# Exploring a minibinder interface, one mutation at a time

The target comes from a Bradyrhizobium peroxisomal multifunctional enzyme type 2-like N-terminal domain-containing protein.

Target sequence: MNLEAVRNLRFEPVTQNYTRRDTMLYALGLGYGSDPLDPAQLDFVYEANLRAVPSICCVLAHPGFWAKRPELGIDWLKLLHGEQSFEIHHPIPPEGTVRASYQIAAVADKGAGKGAILHLVKTLADASTGARLATVRSVLFLRGDGGCGGFGDAPTEPAAISERPPR

Starting minibinder, 82 residues: GVEALLEEFVEALIQIARAILGADDPETLREARRAVDRQRREVEQALERYADSPMRSFLESALEELDMYQAQLDEIERELRQ

Predicted starting complex, target first:
């Protein structure tokens, strides 16, 4: 890992327009509306009273696969996606424009031969109102980047890698 | 159905990562390869259906992550043969 390149990485904000159709297609892709006897799912797949499935915050305004950038010096052949979680601050509208900002909040160095833990934070906002919609936290296990020195405050042991069921 | 395949793309990638971490013999390696192959087919099908949607960049990034996982499994296989 080139720790200074990672520390100094500035993500361009990502702005994305999405429609009611996109919101319904996302819910259908998750299997919403597949049981016609479950009326709770109908608000995610029909235009009447349409609501966005909260997990769409993980998909909207995606930054691409940034970890392969050669200037970062990440051993991506030993990179594992360890965990992802999100918190909703306001209901995501069924259509509109969102802006995502990204920050590498911390790199926890576990020591040479033990890897490093990278913490990425996504903040999703409504581009028209400025309202904070969601925070998405991703944890990358960088098995080949131990001894990098690290930065920021983060646990060296991700809570969910070995002890939580998949979401 | 195919729609159910998008339900947990993020979770599926995390589960594949765990399978790779546990791939230390030929059987666990084969299971991890099958999981990667299955998920790739599902992402490719989703890209055909959602190519003109905001999901495209997420799905393209998922394919790059699966390519990375395939390369990691190839490396594990070379190590197991030594």
């Amino acid at each position: 890992m080139n720790l200074e390149a990672v520390r100094n990485l500035r993500f361009e904000p990502v702005t994305q327009n999405y429609t009611r159709r996109d919101t319904m297609l996302y819910a259908l892709g998750l299997g919403y509306g597949s049981d016609p006897l479950d009326p709770a799912q109908l608000d995610f797949v029909y235009e009447a009273n349409l609501r966005a499935v909260p997990s769409i915050c993980c998909v909207l305004a995606h930054p691409g696969f940034w970890a392969k950038r050669p200037e970062l010096g990440i051993d991506w052949l030993k990179l594992l996606h360890g965990e992802q979680s999100f918190e909703i601050h306001h209901p995501i509208p069924p259509e509109g424009t969102v802006r995502a900002s990204y920050q590498i909040a911390a790199v926890a160095d576990k020591g040479a031969g033990k890897g490093a833990i990278l913490h990425l934070v996504k903040t999703l906002a409504d581009a028209s109102t400025g309202a904070r919609l969601a925070t998405v936290r991703s944890v990358l296990f960088l098995r080949g980047d131990g001894g990098c020195g690290g930065f920021g405050d983060a646990p060296t042991e991700p809570a969910a890698i070995s002890e939580r069921p998949p979401r | 159905g195919v729609e159910a395949l998008l339900e947990e793309f993020v979770e599926a990638l995390i589960q594949i990562a765990r399978a790779i971490l546990g791939a230390d013999d030929p059987e666990t390696l084969r299971e991890a390869r099958r999981a990667v192959d299955r998920q790739r087919r599902e992402v490719e099908q989703a890209l055909e259906r959602y190519a003109d949607s905001p999901m495209r960049s997420f799905l393209e990034s998922a394919l790059e992550e699966l390519d990375m996982y395939q390369a990691q499994l190839d490396e594990i296989e070379r190590e197991l043969r030594q």

At the site, binder helix 1 runs past target G29 and L30 and along the strand holding L80 to Q84. Binder helix 3 reaches from target Y26 and V59, past H62 and F65, to L77 and R143. All structures and changes in binding described here are computed, and none has been checked by experiment.

Each step makes one binder mutation in the baseline, the best design so far.

## 1. What does M55->F do at the start of helix 3?

Prediction: Predicted affinity increases, and F55 joins the baseline. Methionine rests against target Y26 and V59; phenylalanine keeps both and also reaches D22, I56 and L60, so the ring probably fills this largely nonpolar patch better. The binder also shifts, its E64 gaining a salt bridge to target K68 while its E7 leaves target L30.

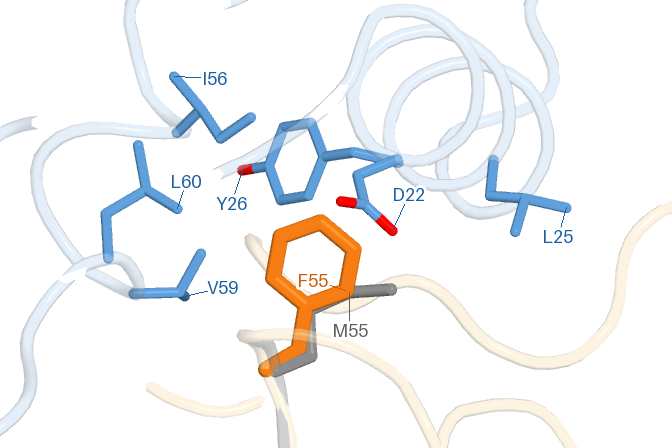
M55->F, with the old side chain gray, the new one orange, and target D22, Y26, I56, V59 and L60 blue. Each close-up shows one of several predicted models, with close polar atoms joined by dashes; the discussion ignores those that don't recur across predictions.

## 2. How does S57->G fare early in helix 3?

Prediction: The model tolerates it, and the baseline stays. Serine only grazes target H62, as does glycine, so there seems little to lose by removing the side chain.

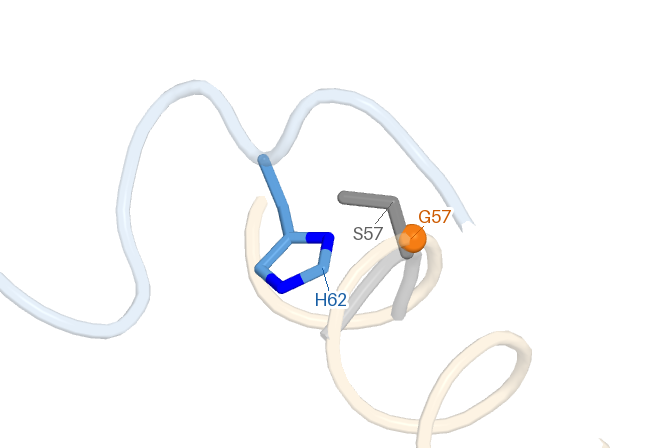
S57->G beside target H62.

## 3. What about S57->V?

Prediction: Modelled affinity is about the same, and valine is not kept. It sits more fully against target H62 than serine does, but the added contact brings no evident benefit.

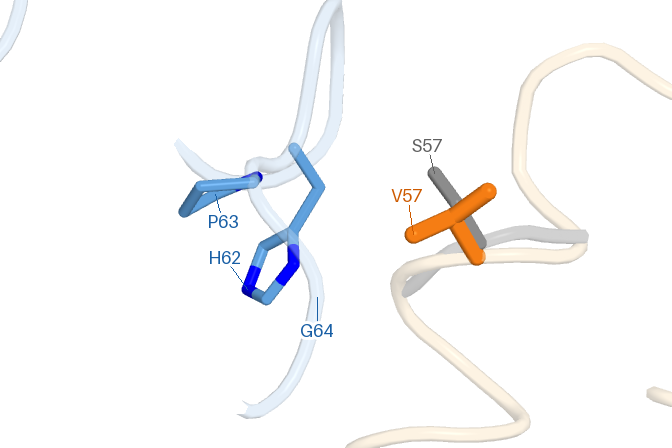
S57->V with target H62, P63 and G64.

## 4. What follows from A4->D in helix 1?

Prediction: The design is about as likely to bind, by the model, and A4 stays. Neither residue holds a lasting contact with the target in this comparison, which may be why the added charge matters little.

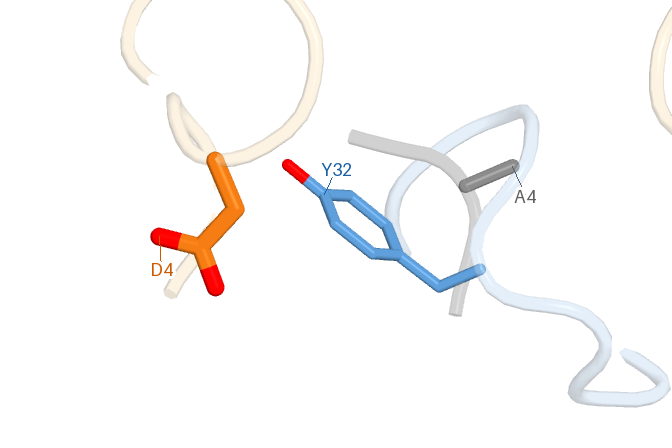
A4->D near target Y32, with the old binder overlaid on the new pose.

## 5. How does Q72->N in helix 3 compare?

Prediction: Predicted affinity is lower, so Q72 remains. Glutamine hydrogen-bonds to target R143 and to the backbone of L77 and L79. Asparagine, the same amide one carbon shorter, keeps the R143 and L77 bonds but loses the L79 bond and the packing against L77, suggesting that reach matters. Binder E65 also loses a hydrogen bond to target H81.

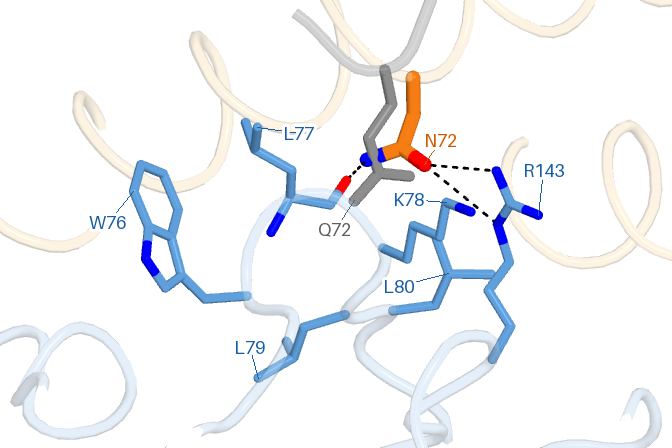
Q72->N with target L77, K78, L79 and R143.

## 6. What does E7->I do in helix 1?

Prediction: It is predicted to be tolerated, though not adopted. Glutamate's hydrogen bond to target S55 gives way to glancing contacts with Y26, L30 and S55, and binder F55 leaves target L60. That hydrogen bond appears dispensable.

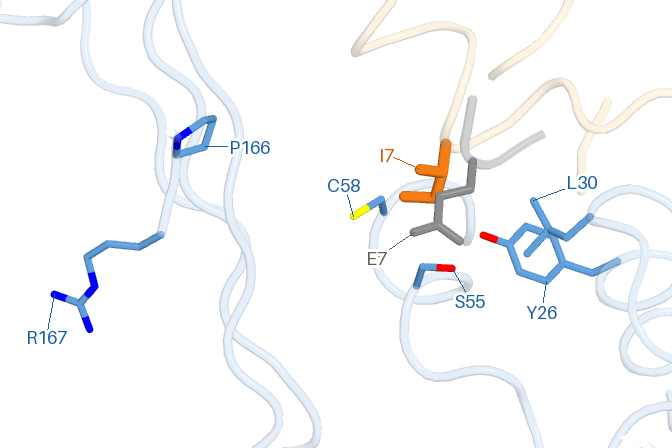
E7->I with target Y26, L30 and S55.

## 7. What happens with I20->D in helix 1?

Prediction: This is a far poorer predicted binder, and I20 stays. Isoleucine lies against target L80, whereas aspartate forms a salt bridge with target R143. The binder shifts, and among other changes its L21 loses target L80 and its L6 loses target Y26. The new charge pair apparently cannot replace a close nonpolar fit around L80.

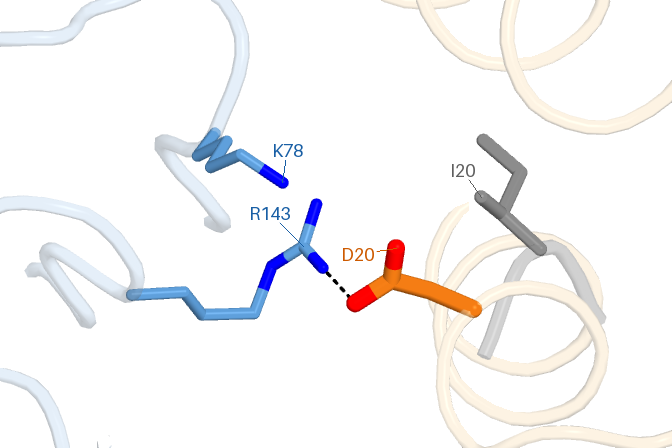
I20->D with target K78 and R143, the old binder overlaid on the new pose.

## 8. How does S57->P fare in helix 3?

Prediction: It is predicted to be advantageous, and P57 joins F55 in the baseline. Proline brushes target Q16 as well as H62, and binder F55 loses target L60, so the contacts do not explain the gain. Proline's rigid backbone often suits the first turn of a helix and might steady this one in a way serine, glycine and valine do not.

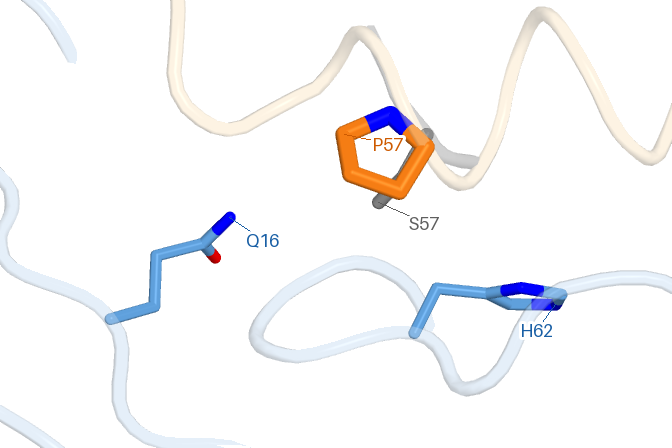
S57->P with target Q16 and H62.

## 9. What does Q72->G do in helix 3?

Prediction: Predicted affinity decreases sharply, and the mutation is dropped. Glycine only skims target R143, giving up glutamine's hydrogen bonds to L77, L79 and R143 and its packing with L77 and K78. Taken with asparagine's milder loss, this suggests that the cost grows as more of the network is removed.

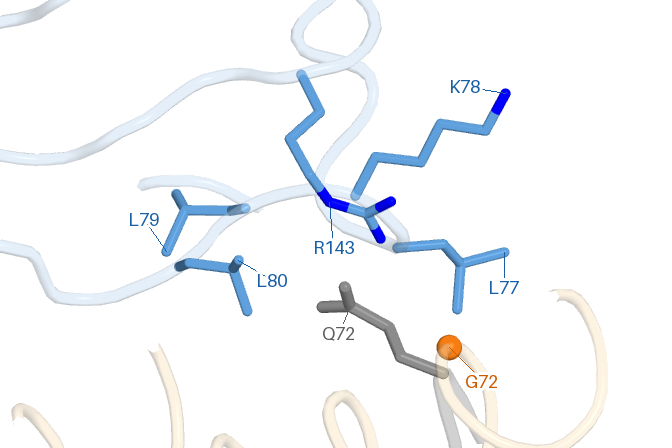
Q72->G with target L77, K78, L79 and R143.

## 10. What comes of S61->G in helix 3?

Prediction: The design is less likely to bind, by the model, so S61 is retained. Serine nestles against target G64 and hydrogen-bonds to the backbone of F65. Glycine merely grazes target H62, and binder E65 loses contact with target F65. A small hydroxyl side chain seems suited to this loop's backbone, and glycine may also loosen the helix.

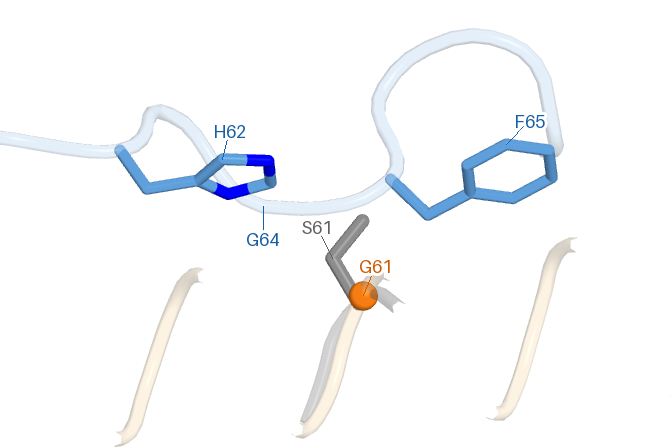
S61->G with target H62, G64 and F65.

## 11. How does I20->E in helix 1 compare?

Prediction: It is predicted to be severely damaging and is discarded. Like aspartate, glutamate trades target L80 for a salt bridge with R143. The binder moves, its first residues gaining contacts while its L6 and E7 lose target Y26 and S55, respectively. A longer acid seems no substitute for isoleucine's fit either.

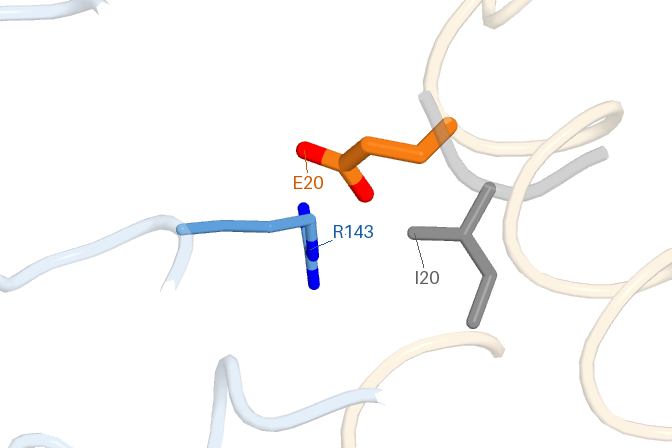
I20->E with target R143, the old binder overlaid on the new pose.

## 12. What does E3->D do early in helix 1?

Prediction: Computed affinity hardly moves, and E3 stays. Glutamate contacts target L28 and G29 and makes a backbone-to-backbone hydrogen bond with L30; aspartate only brushes G29. Binder L13 leaves target H81, but binder L5 picks up target G29, perhaps offsetting the losses.

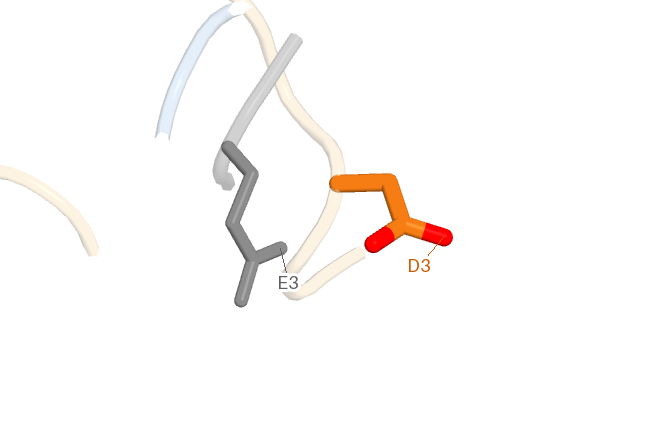
E3->D, with the old binder overlaid on the new pose and no target residue near enough to draw.

## 13. What happens with F58->T in helix 3?

Prediction: The result is a poorer predicted binder, so F58 remains. Threonine still meets target V59 and H62, and it adds a hydrogen bond to the V59 backbone. Although other contacts form elsewhere, binder S61 loses its hold on target G64 and F65. The aromatic ring may supply bulk that seats this stretch of helix.

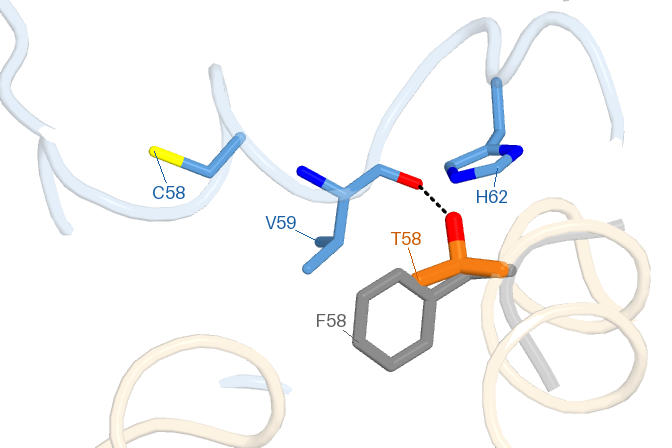
Binder F58->T with target C58, V59 and H62.

## 14. How does R18->W fare in helix 1?

Prediction: Predicted affinity is essentially unchanged, as is the baseline. Arginine scarcely reaches target A160, whereas tryptophan lies against F141, A160, I161 and R164 and hydrogen-bonds to the G82 backbone. Other contacts come and go, with binder L13 and E65 losing target H81 and F65. Those losses may cancel the benefit of the larger footprint.

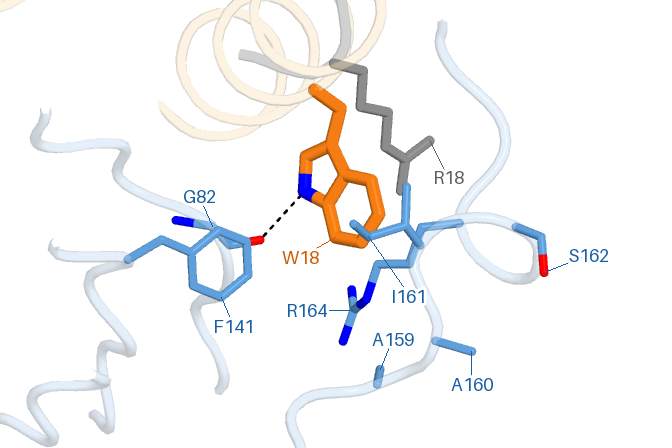
R18->W with target G82, F141, A160, I161 and R164.

## 15. What does I20->L do in helix 1?

Prediction: Predicted affinity decreases, and I20 is kept. Both isomers contact target L80, so the contacts leave the loss unexplained. Leucine costs less than either acid, suggesting that nonpolar character helps and that isoleucine's particular branching matters too.

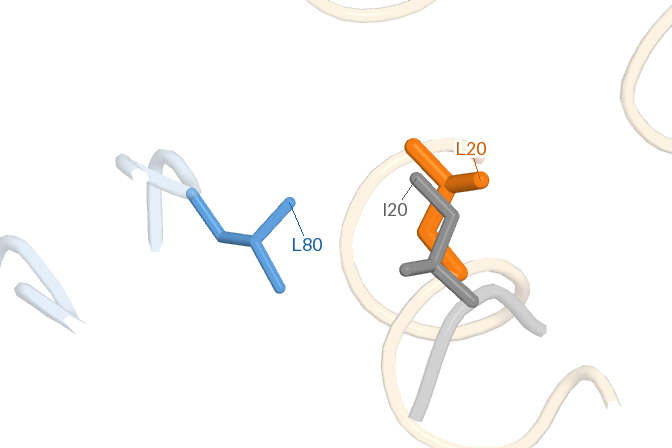
I20->L beside target L80.

## 16. What comes of E7->M in helix 1?

Prediction: The mutation is predicted to be tolerated, and the baseline holds. Methionine gives up glutamate's contact with target L30 and its hydrogen bond to S55, resting against target S55 and C58. As with isoleucine, a nonpolar side chain seems to serve about equally well here.

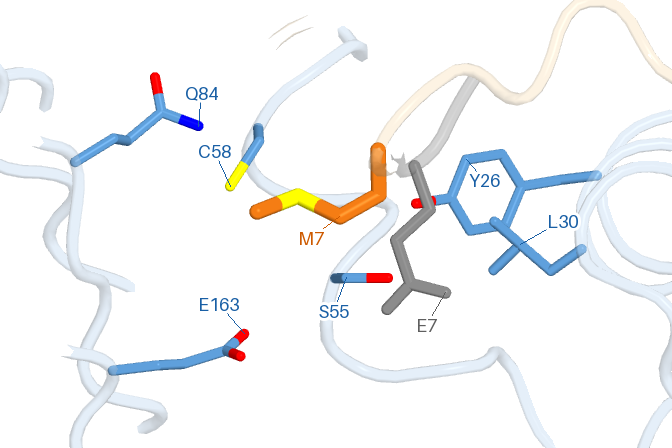
E7->M with target L30, S55 and C58.

## Which design is best overall?

The best design carries M55->F and S57->P and is a better predicted binder than the start, with a confidently modelled interface.

Final sequence: GVEALLEEFVEALIQIARAILGADDPETLREARRAVDRQRREVEQALERYADSPFRPFLESALEELDMYQAQLDEIERELRQ

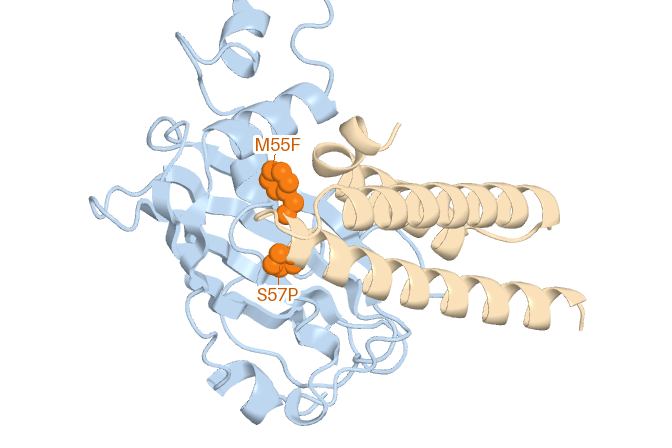
The final complex, with the target pale blue, the binder pale orange, and the changed side chains F55 and P57 as orange spheres.

## What does this target want from a binder?

The predictions favor well-fitted nonpolar side chains: phenylalanine at binder position 55 against target Y26, I56 and V59, another at 58 against V59 and H62, and isoleucine at 20 against L80. They also favor polar groups that reach the target's backbone, with binder S61 bonding to F65 and binder Q72 to L77 and L79. Proline is preferred at binder position 57, possibly for its rigidity.

Binder positions 3, 4, 7 and 18 accept the substitutions tried without predicted gain. The predictions argue against shortening Q72, putting glycine at 61, or replacing the ring at 58 with threonine. At position 20 they disfavor even leucine, and they strongly disfavor acids despite the salt bridge on offer from target R143.